# Substitutions in a nanobody against a bacterial nucleotidyltransferase family protein

Target, a bacterial nucleotidyltransferase family protein: MNPAECIREHMPELRDEYLVSKIGIFGSYARGEANNASDVDVLVEFSRPVDLFHFISLQERLAEILGRKVDLATPRALKPLIKDQILREVLYL

Starting nanobody, numbered sequentially along the chain: QVQLVESGGGSVQAGGSLRLSCAASGSISSRDVMGWYRQAPGKQRELVAAILRNGGLYYADFVKGRFTISRDNAKNTVYLQMNSLKPEDTAVYYCKALVRDRGRRPRIRNYWGQGTQVTVSS

The two are predicted to dock like this:
């Protein structure tokens, strides 16, 4: 099952328990260049402010759901040089 | 299971120092994330400092270089050295750990200590 479908299946938990308001996949998986060893790049926005422990908890939960390493980011944390590219390529779920 | 036991709290005059300790026991690794929160009367609990899985350190903006977090891996103990204390630092300080369960079904667990009171008088 691809990462997008896995995340969609868990959307109620992510929304209700992890405060996710928007979530999408970018990077190699969004461009169709990923293989079975690729990390999954995930972009997230929250319905209210969260702290670092909450962010890490979500990243680890996503890795459990997907069975592989997840690189979790927020739009605010993106470096300016790559932010526009990522926002254009992201596949929101 | 993981147990977190804080110590080192107490009363001190403004400008003073305290060192908080959080001893972790049970199924916990030196790579698990640990840190400190605080809660002042009538306020929300807020993150103060943390040691991340990669060894990186996080400090809240209000710390402004006054606090230092460190870890003794041999003892699974995390410290918060608090210098230049101010009355607004008065709060209950809580240790927190984010632990990766090492069992058959890996899972992330959150553990809290019971807290230690820090009181800073002017």
């Amino acid at each position: 099952m691809n990462p997008a479908e896995c995340i969609r299946e868990h959307m109620p938990e992510l929304r209700d328990e992890y405060l996710v308001s928007k979530i999408g996949i970018f990077g190699s998986y969004a461009r169709g260049e990923a293989n079975n060893a690729s990390d999954v790049d995930v972009l997230v926005e929250f319905s209210r402010p969260v702290d670092l422990f909450h962010f890490i908890s979500l990243q680890e939960r996503l890795a459990e759901i997907l069975g592989r390493k997840v690189d979790l980011a927020t739009p605010r944390a993106l470096k300016p040089l790559i932010k526009d590219q990522i926002l254009r390529e992201v596949l929101y779920l | 299971q993981v147990q977190l036991v804080e110590s080192g709290g107490g009363s001190v005059q403004a400008g003073g120092s305290l060192r908080l300790s959080c001893a972790a026991s049970g199924s916990i690794s030196s790579r698990d994330v640990m840190g400190w929160y605080r809660q002042a009367p009538g306020k929300q609990r807020e993150l103060v400092a943390a040691i991340l899985r990669n060894g990186g350190l996080y400090y809240a903006d209000f710390v402004k270089g006054r606090f230092t977090i460190s870890r003794d891996n041999a003892k699974n103990t995390v410290y918060l050295q608090m210098n230049s204390l101010k009355p607004e630092d008065t709060a209950v300080y809580y240790c927190k750990a984010l632990v990766r369960d090492r069992g058959r079904r890996p899972r992330i667990r959150n553990y809290w200590g019971q807290g230690t009171q820090v009181t800073v008088s002017s």

All structures and binding outcomes here are computed, and none are measured.

## 1. G35L/N110R

Does G35L/N110R reduce predicted affinity?

Result: Yes, sharply. Binder G35 in CDR1 originally grazes target F53, and N110 in CDR3 grazes target S57. With both enlarged, no reliable complex emerges, perhaps through crowding.

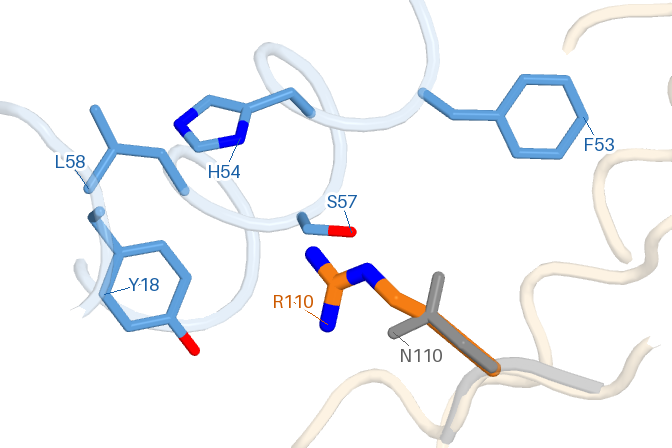
N110R on the earlier pose near target F53 and S57, with the old side chain gray, the new orange and target residues blue. Throughout, dashed lines are the polar contacts of just the one model drawn; a bond that most other predictions lack is treated as absent in the text.

## 2. G35R/Y58V

Is G35R/Y58V a predicted gain, a loss or neutral?

Result: A large loss, with no trustworthy pose. Arginine brings bulk and charge beside target F53, while valine shortens the CDR2 side chain resting on target L52. Either could be responsible.

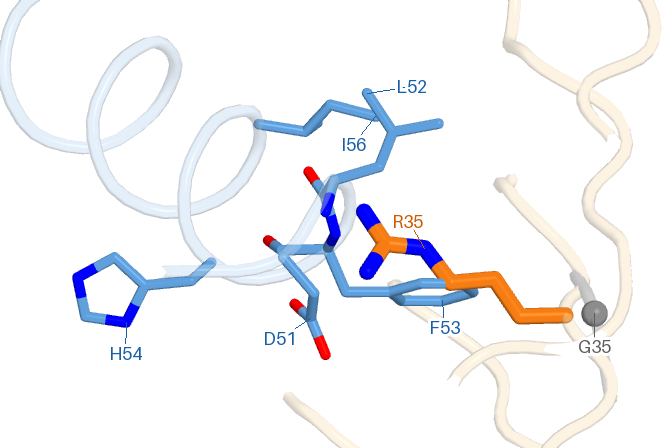
G35R on the earlier pose near target D51, L52 and F53.

## 3. G35A/P106L/N110G

Is G35A/P106L/N110G modelled as a worse binder than the baseline?

Result: Yes, far worse, and its placement is uncertain. Alanine adds only a methyl near target F53, but CDR3 also changes where it skims target E64 and S57, obscuring the cause.

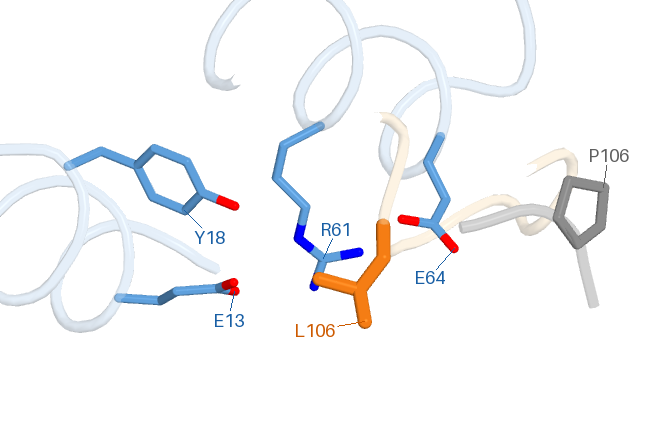
P106L on the earlier pose near target R61 and E64.

## 4. L52Y/K96F

With L52Y/K96F, would predicted binding stay the same?

Result: No, it falls steeply. Binder L52 in CDR2 originally meets target L52, and K96 in CDR3 lies against target F53. The variant finds no convincing pose, suggesting these rings may fit less well than the more flexible chains.

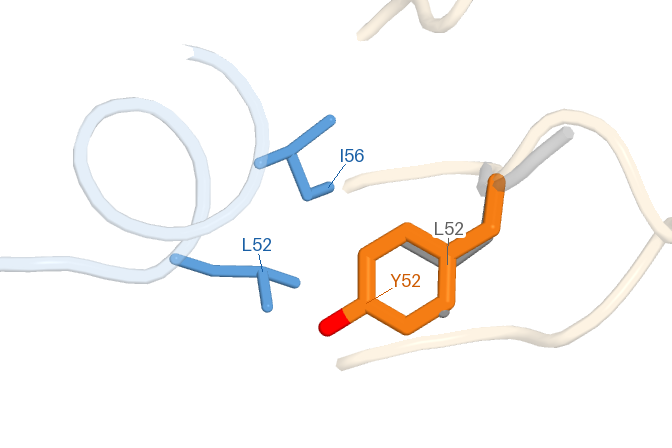
L52Y on the earlier pose near target L52 and I56.

## 5. M34V/K96N/A97L

Is M34V/K96N/A97L predicted to be stronger or weaker?

Result: Much weaker, without a dependable pose. Binder M34 in CDR1 and A97 in CDR3 only brush target F53. Asparagine lacks the long hydrocarbon stem that K96 can lay against that ring, one possible explanation.

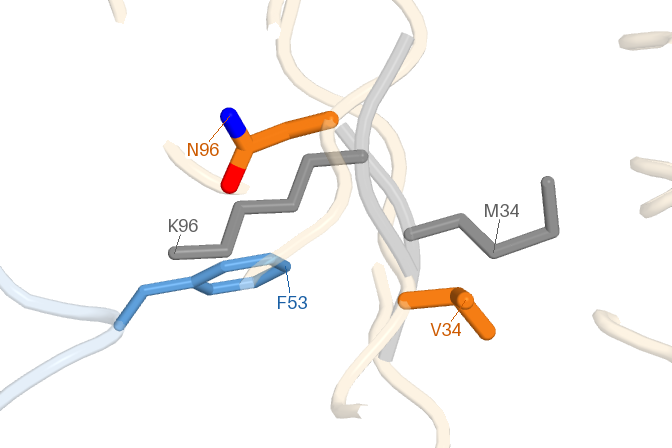
K96N and M34V near target F53.

## 6. Y58W/N110H

Does Y58W/N110H lower computed affinity?

Result: No, it rises, and this becomes the baseline. Binder W58 keeps tyrosine's contact with target L52 using a broader ring, while H110 still just reaches target S57. Binder R53 gains contact with target E60, and V33 loses target I56. These shifts do not clearly explain the gain.

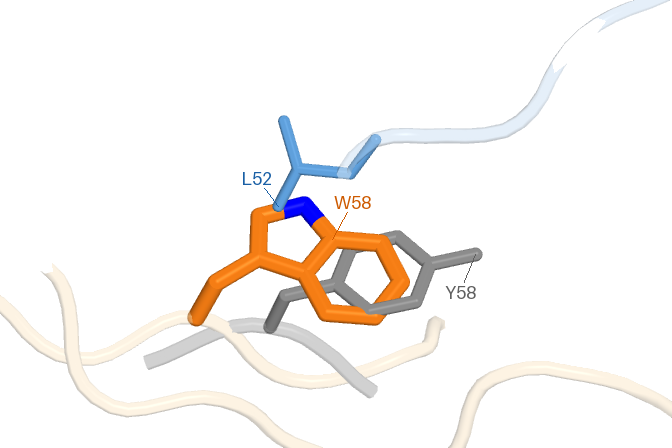
Y58W beside target L52.

## 7. D32F/P106G

Should D32F/P106G be labelled a predicted gain, a loss or neutral?

Result: A gain, and both substitutions carry forward. In CDR1, D32 has no stable contact, whereas F32 rests against target E60, plausibly helped by removing a negative charge near that glutamate. Binder G106, like proline, grazes target E64. Binder V33 and L52 pick up target I56, and I108 reaches target R61, although R53 loses its salt bridge to target E60.

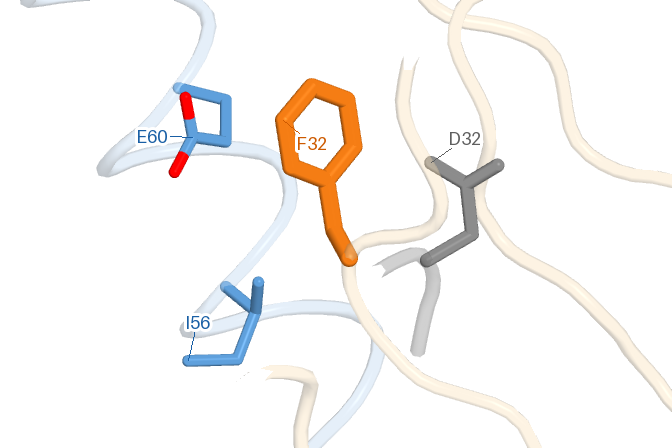
D32F near target I56 and E60, with the old binder laid onto the new pose.

## 8. F32W/L52G

Is the nanobody expected to bind worse after F32W/L52G?

Result: Yes, far worse, with no credible pose. Glycine removes the binder side chain touching target I56, and tryptophan may be too large beside target E60.

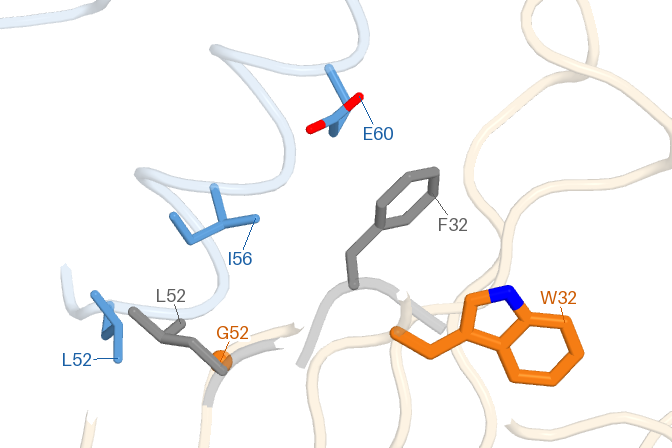
L52G and F32W on the earlier pose near target L52, I56 and E60.

## 9. W58T/L98R

Would W58T/L98R leave predicted binding unchanged?

Result: No, it drops heavily, and the pose is unresolved. Binder L98 in CDR3 normally covers target F53, I56 and S57, a largely nonpolar patch that probably disfavors charge. Threonine also removes the ring contacting target L52.

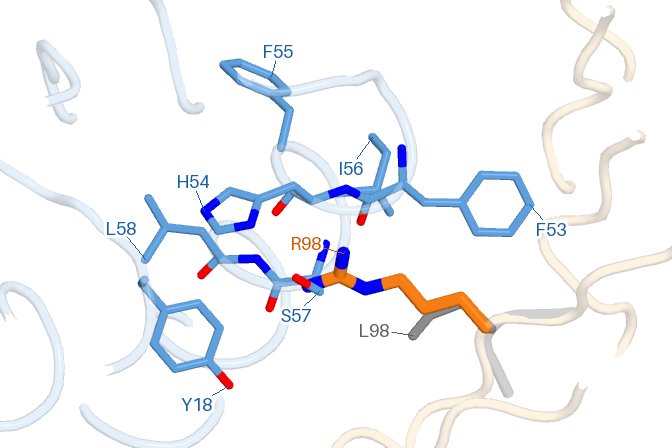
L98R on the earlier pose near target F53, I56 and S57.

## 10. F32H/R107G

Does F32H/R107G model as a stronger binder or a weaker one?

Result: Weaker. The more polar H32 loses phenylalanine's contact with target E60. In CDR3, G107 makes a backbone hydrogen bond to target E64 where arginine has no lasting partner. Binder R53 regains its salt bridge to target E60, but R100 loses one to target E64, and binder L52 leaves target I56. The losses apparently dominate.

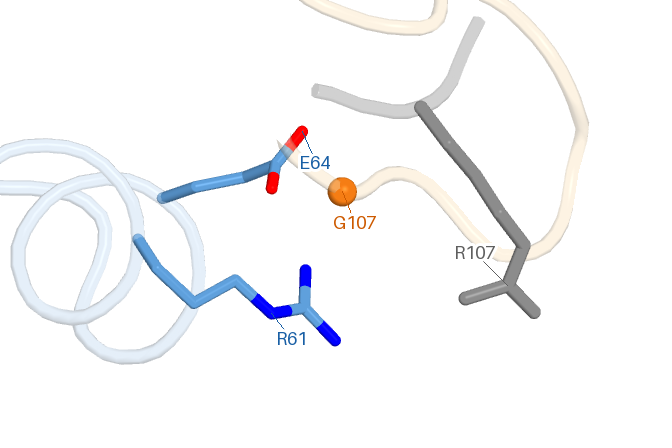
R107G near target R61 and E64, with the old binder laid onto the new pose.

## 11. L52V/H110N

Does L52V/H110N weaken predicted binding?

Result: No, it seems steady, and the baseline stays. The shorter V52 gives up target I56 and only brushes target L52, while binder residue 110 shifts its faint contact from target S57 to F53. Neither original side chain appears essential here.

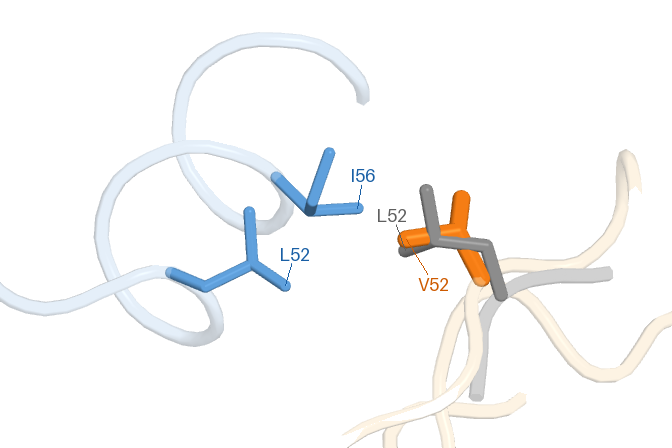
L52V near target L52 and I56.

## 12. G35S/A97D

Is the prediction for G35S/A97D gain, loss or neutral?

Result: A heavy loss, with no reliable docking. Both binder positions border target F53, where added polarity, particularly aspartate's charge, may be costly.

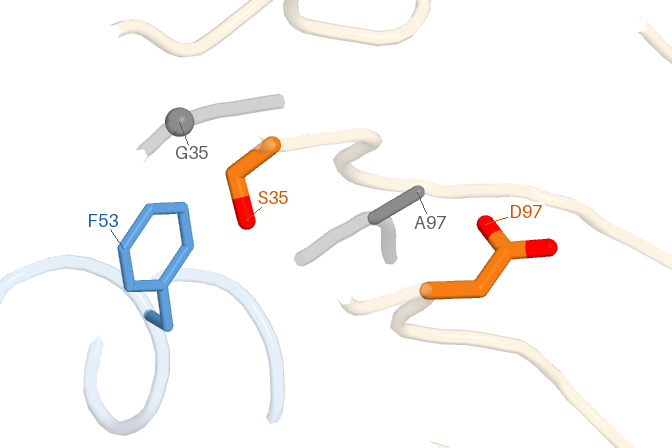
G35S and A97D near target F53.

## 13. F32N/A50H/G106R

Does F32N/A50H/G106R give a poorer binder in the model?

Result: Yes, much poorer, and no pose is secure. Asparagine removes the ring against target E60. Histidine may crowd CDR2 where A50 skims target L52 and F53, and arginine replaces a flexible glycine near target E64.

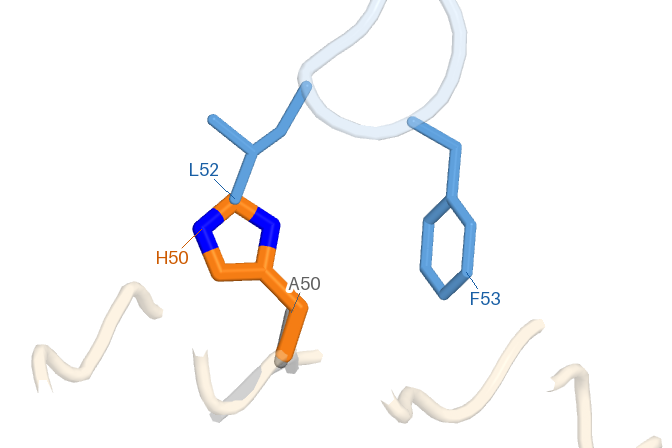
A50H on the earlier pose near target L52 and F53.

## 14. R31I/V33I

Would computed binding hold level with R31I/V33I?

Result: No, it increases, making this the baseline. In CDR1, I33 keeps valine's contacts with target F53 and I56 and adds target L52. Its extra carbon plausibly fills this hydrophobic patch better. Binder residue 31 has no consistent contact before or after, though it could contribute indirectly.

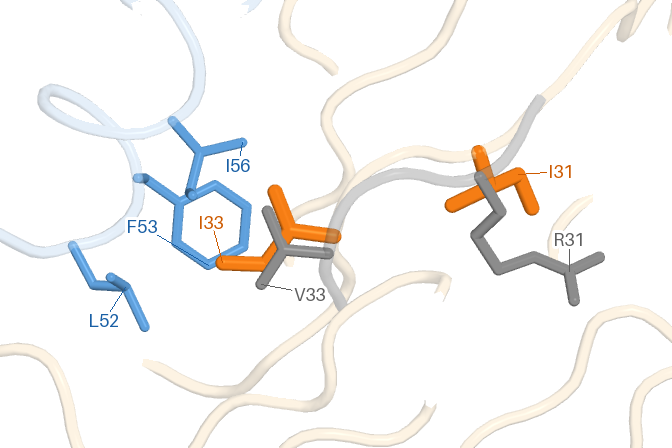
V33I and R31I near target L52, F53 and I56.

## 15. W58Y/D101R/I108A

Is W58Y/D101R/I108A expected to be stronger or weaker?

Result: Stronger, and all three substitutions are kept. The restored Y58 still meets target L52. In CDR3, A108 trades isoleucine's packing against target E60 and E64 for a backbone hydrogen bond to E64. Binder R107 now forms salt bridges with target E13 and E17 and lies against target R61 despite their like charges. Binder residue 101 still lacks a steady contact, but its new positive charge may suit this acidic region.

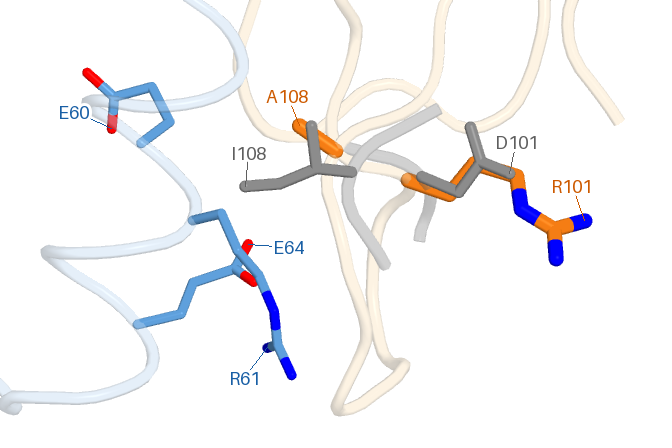
I108A and D101R near target E60, R61 and E64.

## 16. I33Q/R107I

Does I33Q/R107I reduce modelled affinity?

Result: Yes, greatly, leaving the pose in doubt. Glutamine puts a polar group where binder I33 meets target L52, F53 and I56, and I107 cannot form salt bridges with target E13 and E17.

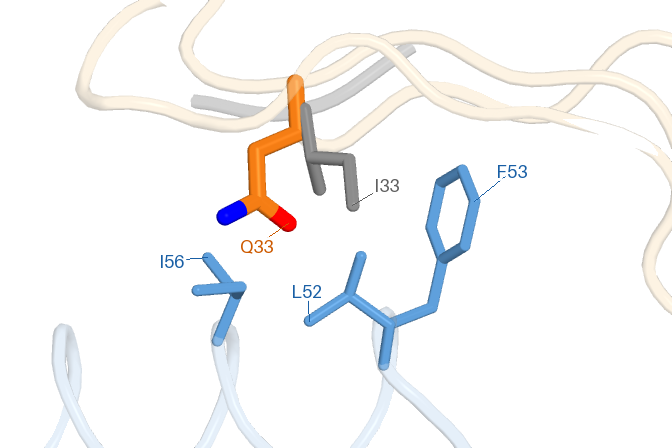
I33Q on the earlier pose near target L52, F53 and I56.

## 17. F32L/G35S

Does F32L/G35S count as a predicted gain, a loss or neutral?

Result: A large loss. Binder L32 retains contact with target E60, and S35 presses against target F53, which glycine only grazes. Despite new contacts elsewhere, framework L47 loses target F53, I33 loses target L52, and binder L52 loses target I56. Serine may be disturbing the hydrophobic fit.

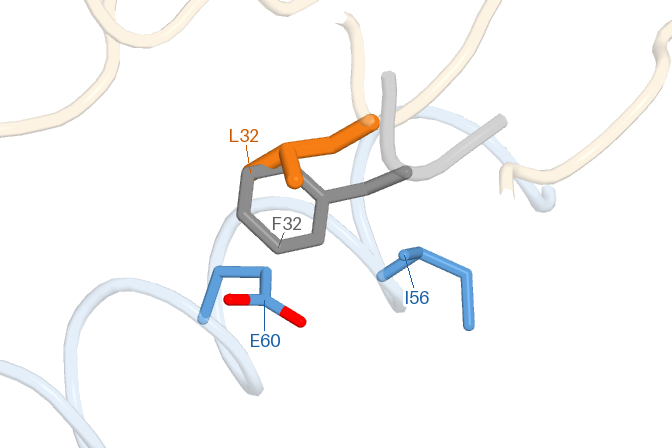
F32L near target I56 and E60.

## 18. L98F/R107H

Is L98F/R107H predicted to bind worse than the baseline?

Result: No, about the same, and the baseline is retained. Binder F98 keeps target S57 and E60 but loses I56. H107 exchanges the salt bridges to target E13 and E17 for a hydrogen bond to E64, while binder A108 loses its own. Those salt bridges therefore look replaceable.

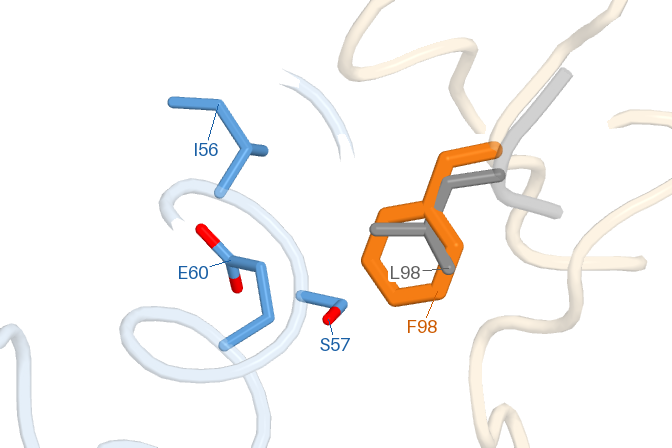
L98F near target I56, S57 and E60.

## 19. I33L/G35A

Would predicted binding remain the same after I33L/G35A?

Result: No, it decreases sharply. Binder L33 keeps target F53 and I56 but loses target L52. Binder L98 gains target F53, and H110 hydrogen-bonds to target S57. As with serine, A35 sits against target F53 while binder L47 loses it, again suggesting crowding.

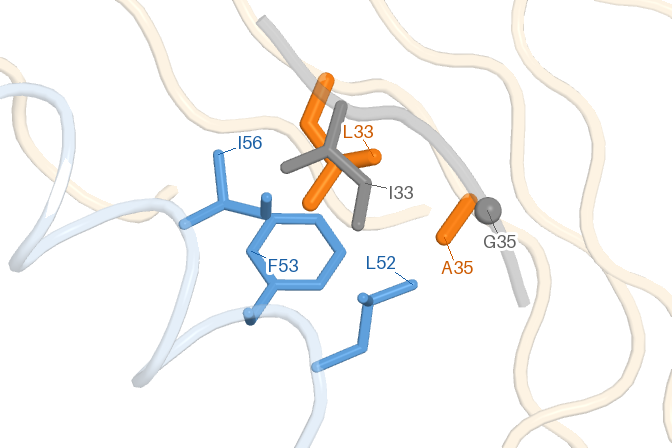
I33L and G35A near target L52, F53 and I56.

## What this target wants

The best design is variant 15, with a confidently modelled interface and far better predicted binding than the start. It carries R31I/D32F/V33I/D101R/P106G/I108A/N110H.

Final sequence: QVQLVESGGGSVQAGGSLRLSCAASGSISSIFIMGWYRQAPGKQRELVAAILRNGGLYYADFVKGRFTISRDNAKNTVYLQMNSLKPEDTAVYYCKALVRRRGRRGRARHYWGQGTQVTVSS

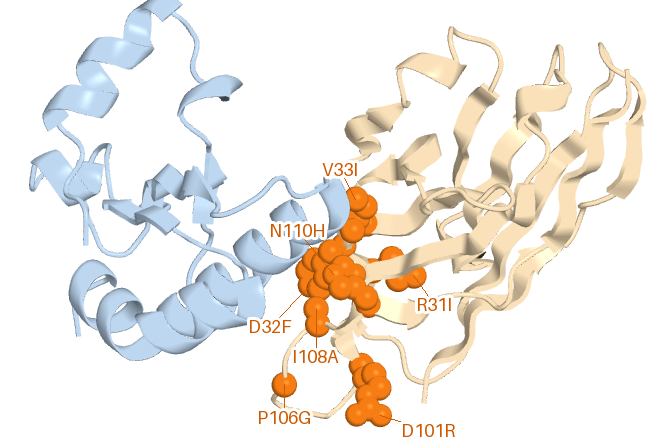
The final complex, with the target pale blue, the binder pale orange and side chains differing from the start as orange spheres.

The predictions favor nonpolar coverage of helical target residues L52, F53 and I56. Binder I33 spans this patch, supported by L47, K96 and H110 at F53, leucines 52 and 98 at I56, and tyrosine or tryptophan 58 at target L52. Framework Y37, never varied, touches target F53 and hydrogen-bonds to target D51 in a loop.

Along the target's acidic edge, they favor binder F32 against E60, a small residue 108 whose backbone reaches E64, and arginines 100 and 107 pairing with E64 and E13/E17, though histidine at 107 is tolerated alongside F98.

Above all, they favor keeping binder G35: every variant replacing it fares far worse, although each also changes something else. With the same caveat, they disfavor replacing K96, stripping the side chain from binder position 52, and placing polar or charged groups at binder positions 33, 97 and 98.